The target is UPF0102 protein D6737_09275, from Chloroflexota.

Target sequence: MAQARKKLGEYGEHLAAEYLQNNGYTIVETNWRCPHGEIDIIARDHQSIIFVEVKTRRASSTEAAFANITQHKKQRLIKLAYTYLASHQHEQAAWRIDVIAIAVSSTQLPIVEHVEDALGW

Starting minibinder sequence: NNNGGPPLTKKQQQEVELMARGLKSYVRLQLDEKEAQKIIAVIDKKAKDANQATAGAIPDQIIDLVSEAKQ

Computed backbone of the complex, before any changes:
Amino acid sequence: MAQARKKLGEYGEHLAAEYLQNNGYTIVETNWRCPHGEIDIIARDHQSIIFVEVKTRRASSTEAAFANITQHKKQRLIKLAYTYLASHQHEQAAWRIDVIAIAVSSTQLPIVEHVEDALGW
Amino acid sequence: NNNGGPPLTKKQQQEVELMARGLKSYVRLQLDEKEAQKIIAVIDKKAKDANQATAGAIPDQIIDLVSEAKQ
Repeated sequence: MAQARKKLGEYGEHLAAEYLQNNGYTIVETNWRCPHGEIDIIARDHQSIIFVEVKTRRASSTEAAFANITQHKKQRLIKLAYTYLASHQHEQAAWRIDVIAIAVSSTQLPIVEHVEDALGW
Repeated sequence: NNNGGPPLTKKQQQEVELMARGLKSYVRLQLDEKEAQKIIAVIDKKAKDANQATAGAIPDQIIDLVSEAKQ
């Protein structure tokens, strides 16, 4: 169960990266880690650095994945974003946090939903 | 297709291509190049042959193959 969920999550992260590349983003880094946590994908467009949380579930829709982004997780992602920006000398860069939700099932193609600027969610 | 599924629409073909690229990226990071290329060929074949009844199962099938290759 835990191993299968980890492997599904790893697939989901790679699917999300391919989705972003197909939609005009450049992948800067994946699975960035620091002592305080990790960011799944760091991407950029021409204007901004985008920190992406990827949520992958075995489900028929993505709505449950969006419902699971808590205020605690949002605050944690904000701290990680500032840590990344400071350590890479991007303190003045425009940035945002996005969520990509992926629903995988054996009966249909994966459903990918991309929510830009998910902090006000 | 004789396994009970209608052909993919143009939109679904694009979705299968995205799915396949994500699976190949996943496989390349899990396995060495020789083993990865064997499973990449399977992904290409399954994506090429996919229809509406079979396409949804492809991710689980490939994830299982990767798990077996790592044992």

All structures and binding outcomes described here are computational predictions, and none has been measured in an assay.

## Variant 1: G56Y

G56Y puts a tyrosine in the binder's third helix, where glycine only grazes the target loop from S105 to L109. Predicted affinity falls sharply, and the variant has no reliable bound arrangement. Glycine lacks a side chain, so it probably lets the binder approach this loop more closely than a bulky ring allows. The starting design remains the baseline, the best design so far and the one that receives the next change.

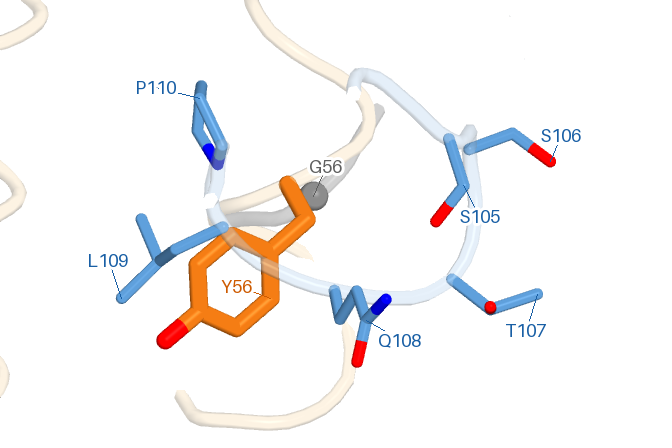
G56Y is laid onto the earlier design's pose beside target residues S105 to P110, with the old residue in gray, the new side chain in orange and the target's residues in blue. In every panel, a dashed line is a polar contact in that particular model; the text counts only contacts that most of the models share.

## Variant 2: I63F

I63F replaces a third-helix isoleucine that rests against the target's K7 and Y11. The modelled interaction gets much stronger, and this variant becomes the baseline.

F63 lies against target L8 and Y11. Elsewhere, binder Q30 gains a hydrogen bond to target E10, while binder P59 loses contact with Y11. The ring may fit this hydrophobic patch better, but removing isoleucine could also matter, since its branch next to the backbone restricts how it sits in a helix.

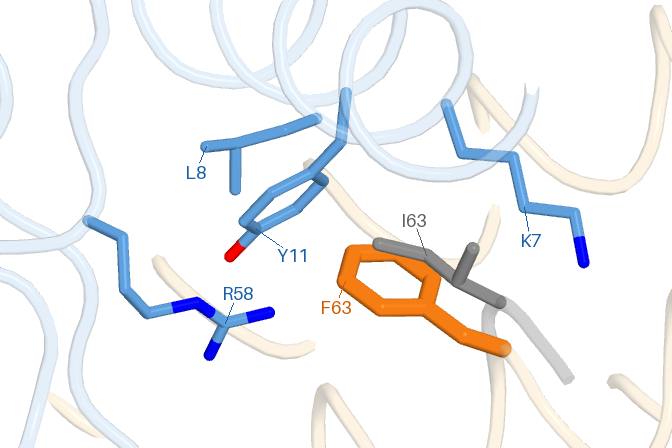
I63F is shown with target residues K7, L8, Y11 and R58.

## Variant 3: Y26K

In the binder's first helix, Y26 lies across the target's E10, Y11 and H14. Y26K is expected to reduce affinity greatly, so the baseline stays. No dependable pose emerges. Although lysine could in principle pair with E10, a thin, charged chain is probably a poor substitute for the ring's broad surface.

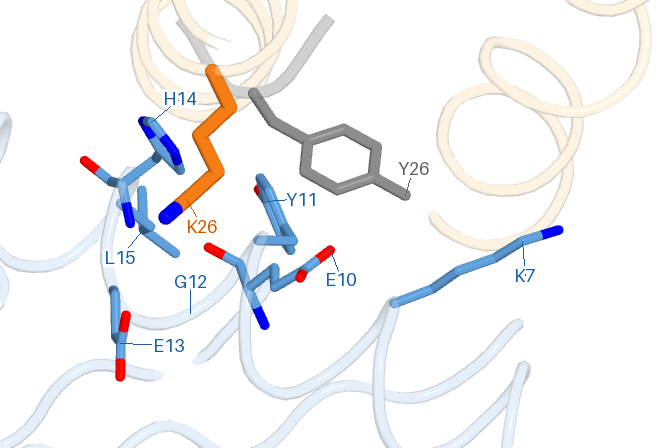
Y26K is overlaid on the earlier design's pose, near target residues including E10, Y11 and H14.

## Variant 4: F63W

F63W enlarges the binder ring that touches target L8 and Y11. Predicted affinity is much lower, and phenylalanine is kept. W63 touches the same residues, so the contacts alone do not explain the loss. The double ring may simply be too large to settle comfortably here.

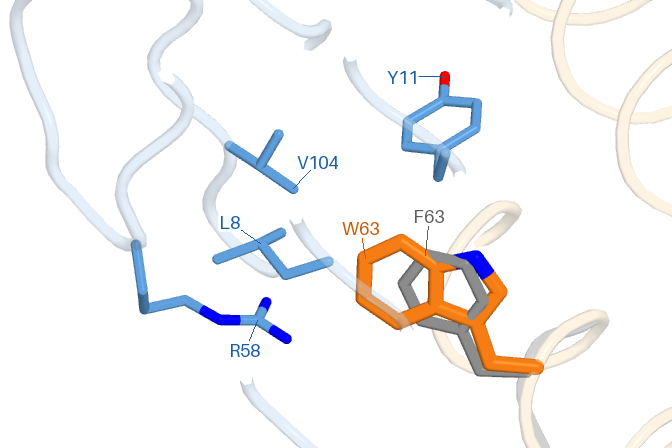
F63W appears among target residues L8, Y11, R58 and V104.

## Variant 5: M19F and L23F

M19F and L23F add rings to the binder's first helix, where M19 meets target L109 and P110 and L23 meets target Y11. Predicted affinity decreases steeply, and neither change is carried forward. The binder can no longer be placed with confidence. Crowding between neighbouring helical turns and the target is plausible, but this variant cannot separate the two changes.

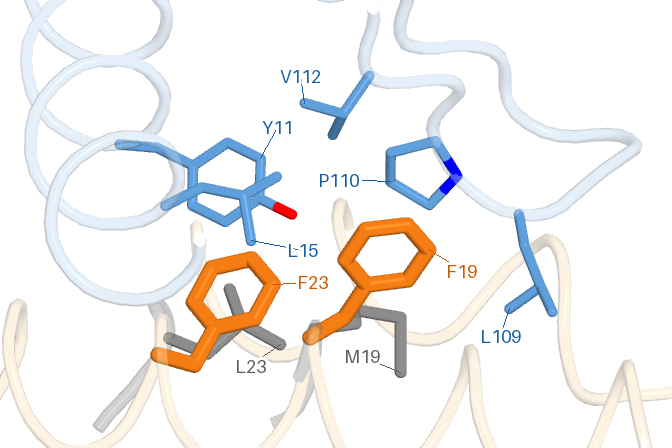
M19F and L23F are shown with target residues Y11, L15, L109, P110 and V112.

## Variant 6: L23I

L23I swaps the binder leucine beside target Y11 for its isomer. The modelled interaction gets far weaker, so L23 stays. There is no trustworthy pose to inspect. Because the two residues are alike in size and hydrophobicity, shape is the likely cause: moving the branch toward the backbone may spoil the fit against Y11 or strain the helix.

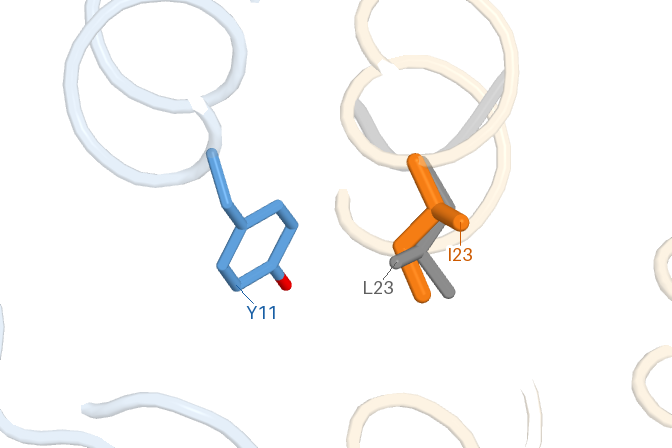
L23I is drawn next to target Y11.

## Variant 7: Q30N

Q30N shortens a first-helix side chain that forms a hydrogen bond with target E10. Predicted affinity falls, and the baseline keeps glutamine. N30 still bonds to E10, so no missing contact accounts for the result. With one methylene fewer, asparagine may reach its partner only with less favorable geometry.

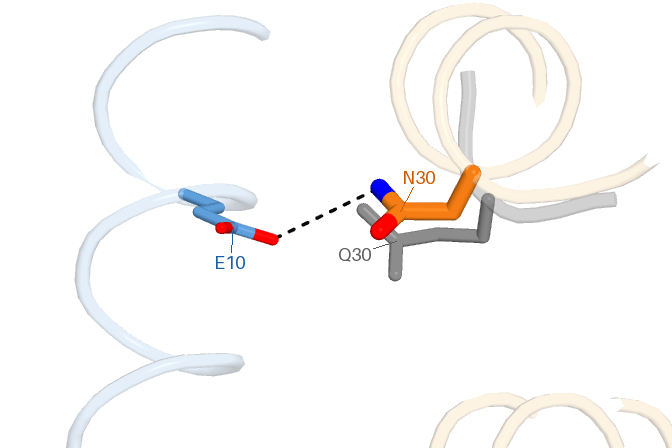
Q30N is drawn next to target E10.

## Variant 8: Y26L and S67E

Y26L removes the binder ring covering target E10, Y11 and H14, while S67E replaces a third-helix serine that hydrogen-bonds to target K7. Together they are expected to reduce affinity substantially, and both are dropped.

The bound arrangement is too uncertain to show whether the glutamate pairs with K7. Loss of the ring is a reasonable suspect, given Y26K, but S67E may also contribute.

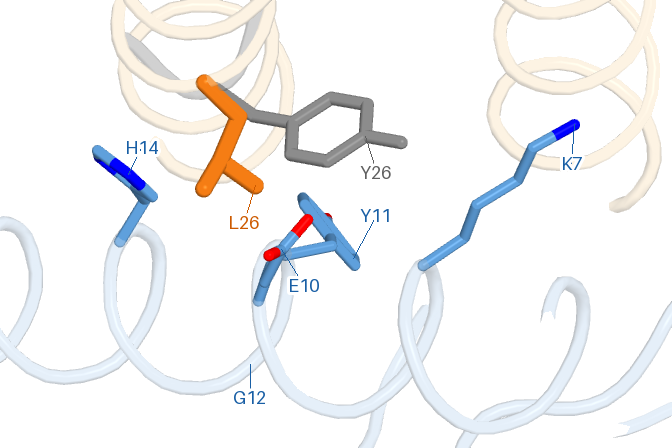
Y26L is laid onto the earlier design's pose, with target residues including K7, E10, Y11 and H14.

## Variant 9: E15Q and L29S

Both E15Q and L29S lie in the binder's first helix, where E15 only brushes target L109 and L29 leans on target H14. Predicted affinity rises, and both changes join I63F in the baseline.

Q15 now sits against L109, and S29 forms a hydrogen bond with H14. A neutral amide is probably easier to place beside leucine than a charged carboxylate, and a hydroxyl offers histidine a polar partner. Either change, or both, could be responsible.

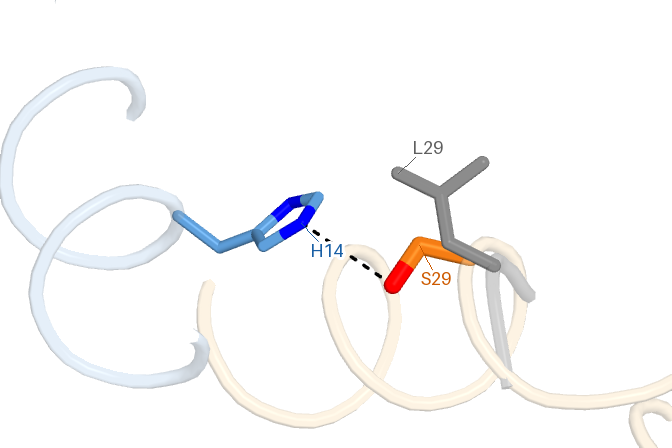
L29S is shown beside target H14.

## Variant 10: M19F

M19F now comes alone, replacing the binder methionine that contacts target L109 and P110. Predicted affinity is essentially unchanged, and M19 is retained.

F19 keeps those contacts and adds a backbone hydrogen bond with target Y11, but binder V16 and A55 lose touch with L109, so gains and losses may cancel. This tolerance points to L23F, or the pairing of two rings, as the trouble in variant 5, although the baseline has changed since then.

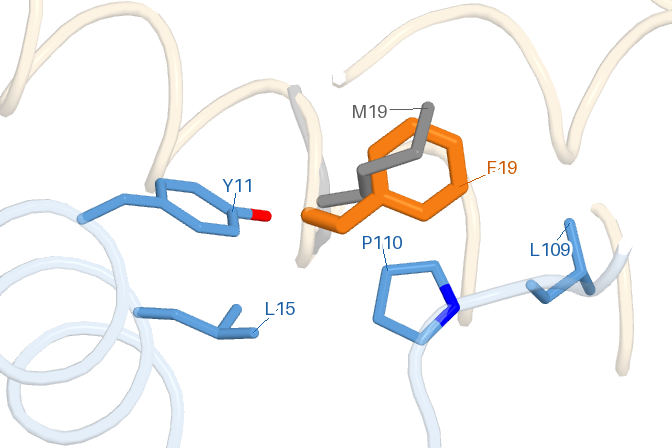
M19F appears with target residues Y11, L15, L109 and P110.

## Variant 11: S25P

S25P puts proline in the binder's first helix, at a serine that both touches and hydrogen-bonds to target H14. The modelled interaction gets weaker, and the change is set aside.

P25 still touches H14, but the hydrogen bonds to it from binder positions 25 and 29 are gone. Binder Q12 and M19 also lose contact with target L109, though M19 gains a backbone hydrogen bond with target Y11. Proline lacks the backbone NH that a helix uses, so a distorted helix could explain these scattered effects.

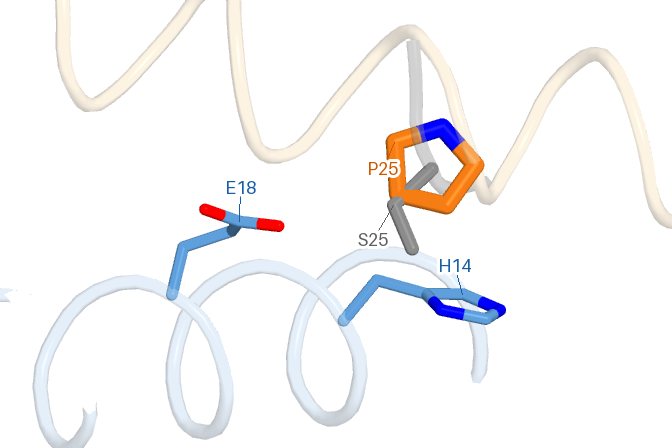
S25P is shown with target H14 and E18.

## Variant 12: Y26E

Y26E places an acid where the binder's tyrosine spans target E10, Y11 and H14. Predicted affinity is far lower, leaving the baseline as it is. No convincing pose is found. Repulsion from E10 is possible, but variants with a positive, a negative and an aliphatic residue here all fare badly, so the missing tyrosine ring is the simpler shared explanation.

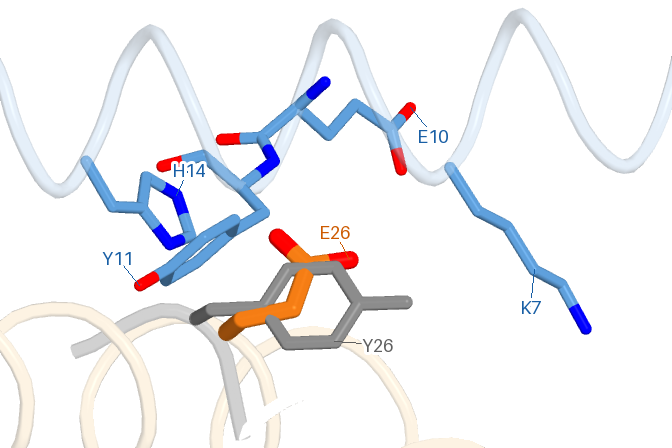
Y26E is superimposed on the earlier design's pose beside target K7, E10, Y11 and H14.

## Variant 13: D60E

D60E lengthens the third-helix acid that forms a salt bridge with R58, on a strand of the target. Predicted affinity holds about steady, and D60 stays. E60 makes the same salt bridge, which suggests that the flexible arginine can accommodate either length.

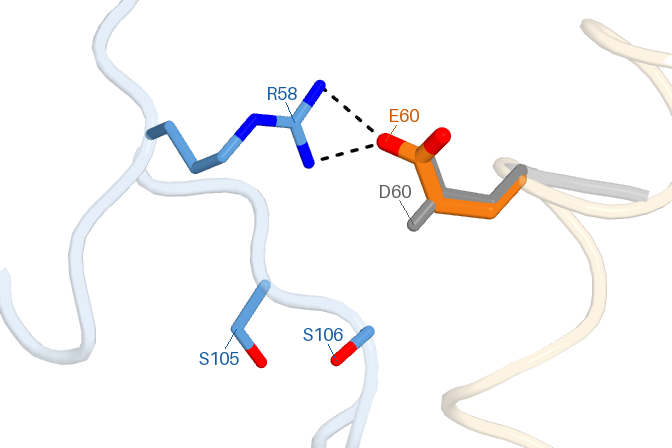
D60E is drawn with target residues R58, S105 and S106.

## Variant 14: F63L and S67A

F63L replaces the binder ring that, in the current baseline, rests on target Y11, and S67A removes the binder hydroxyl bonded to target K7. The modelled interaction is about as strong as before, and neither change is adopted.

L63 only skims target L8 and Y11, and A67 hardly reaches K7, while binder P59 gains contact with target P110. That contact may compensate, or the ring and the hydrogen bond may both be dispensable in this setting.

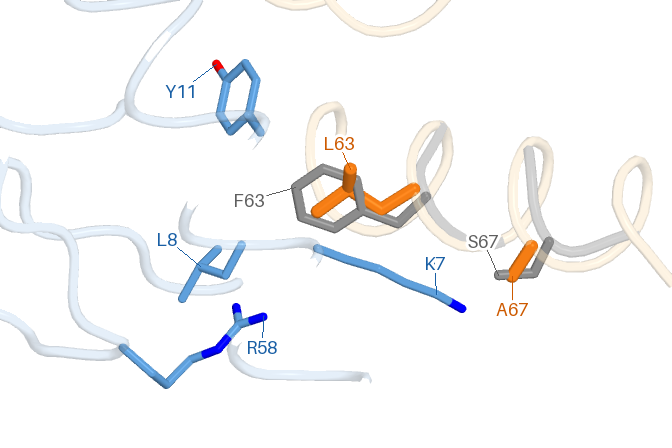
F63L and S67A are shown with target residues K7, L8, Y11 and R58.

## Variant 15: L18I and S25A

L18I alters a first-helix leucine lying against target L15, E18 and Y19, and S25A removes a binder hydroxyl that bonds to target H14. Predicted affinity barely moves, so the baseline stands.

I18 keeps target E18 and Y19 and trades L15 for N22. A25 still touches H14, and binder Y26 gains contact with target K7. Binder position 18 seems more forgiving of isoleucine than position 23, perhaps because the side chain can shift along the target helix.

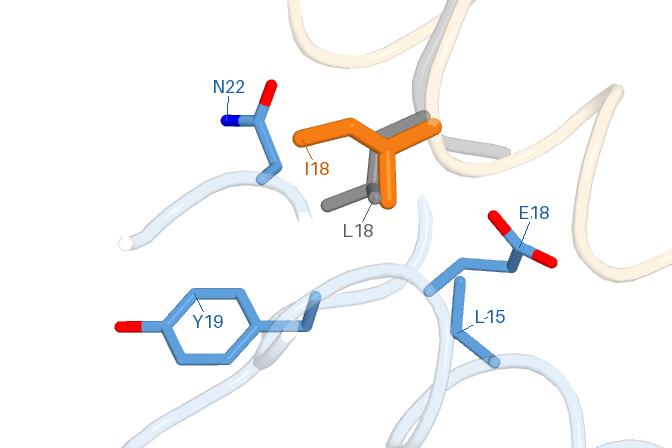
L18I appears beside target residues L15, E18, Y19 and N22.

## Variant 16: S25A

S25A alone replaces the binder serine that touches and hydrogen-bonds to target H14. It is expected to leave affinity about the same, and serine is kept. A25 preserves the contact without the hydrogen bond, so that bond appears to add little, or alanine's preference for helices offsets its loss. The cost of S25P therefore more likely comes from proline's effect on the backbone.

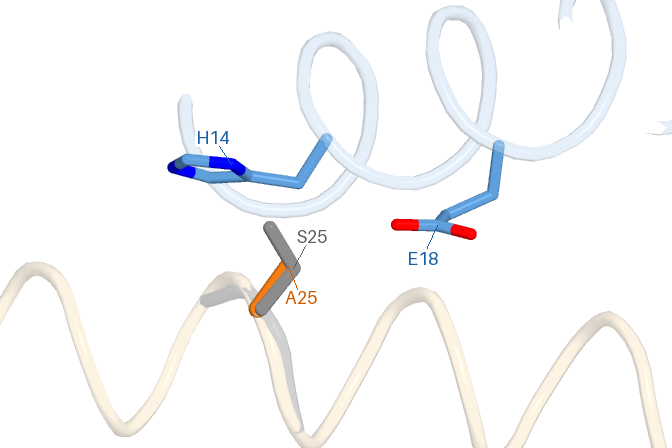
S25A is shown with target H14 and E18.

## Variant 17: F63M

F63M exchanges the binder ring on target Y11 for a flexible, unbranched chain. Predicted affinity stays level, and F63 remains.

M63 lies against target K7 and L8. Binder P59 regains contact with Y11, and the backbones of binder A57 and target S106 form a hydrogen bond. Since methionine is tolerated, as is leucine alongside S67A, the gain from I63F may owe more to replacing isoleucine's shape than to adding an aromatic ring.

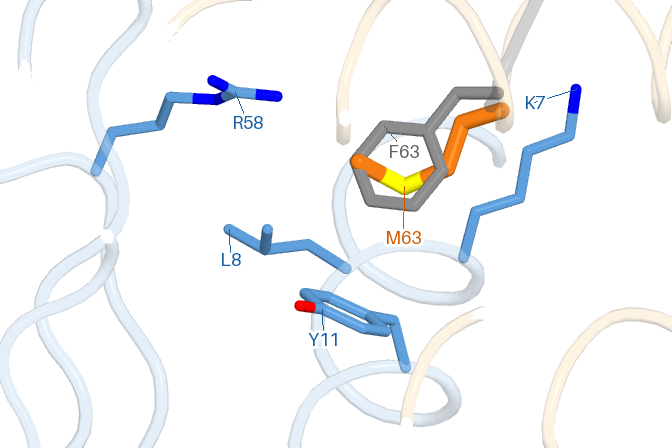
F63M is drawn among target residues K7, L8, Y11 and R58.

## The resulting design

The best design overall is variant 9, which carries E15Q, L29S and I63F. Its predicted affinity is much higher than that of the starting design, and its interface is modelled with confidence.

Final sequence: NNNGGPPLTKKQQQQVELMARGLKSYVRSQLDEKEAQKIIAVIDKKAKDANQATAGAIPDQIFDLVSEAKQ

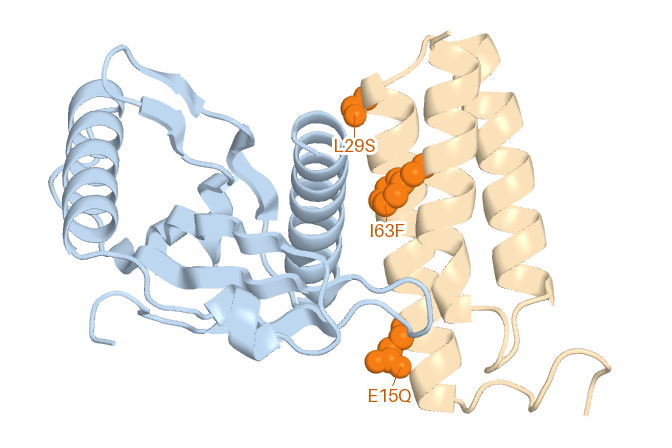
The whole final complex is shown with the target in pale blue, the binder in pale orange and the side chains that differ from the start as orange spheres.

## What this target wants from a binder

The predictions favor closely fitted hydrophobic side chains around target Y11: tyrosine at binder position 26, leucine at 23 and phenylalanine at 63. Methionine does about as well at 63, as does leucine when paired with S67A. At the target loop, binder Q12, Q15, V16, M19 and A55 gather around L109, with phenylalanine tolerated at 19.

Among polar residues, the predictions favor binder Q15 and S29 as a pair, and glutamine over asparagine at 30 for reaching target E10. Either acid at binder position 60 pairs with target R58. Binder R21 forms a salt bridge with target E18, though no variant tests its importance. Binder position 25 accepts serine or alanine, and 18 accepts isoleucine alongside that alanine.

The predictions argue against replacing binder Y26 or L23, and against tyrosine in place of G56, isoleucine or tryptophan at 63, and proline at 25. Near target Y11, even a swap between isomers can greatly lower predicted affinity, so side-chain shape deserves as much attention as hydrophobicity.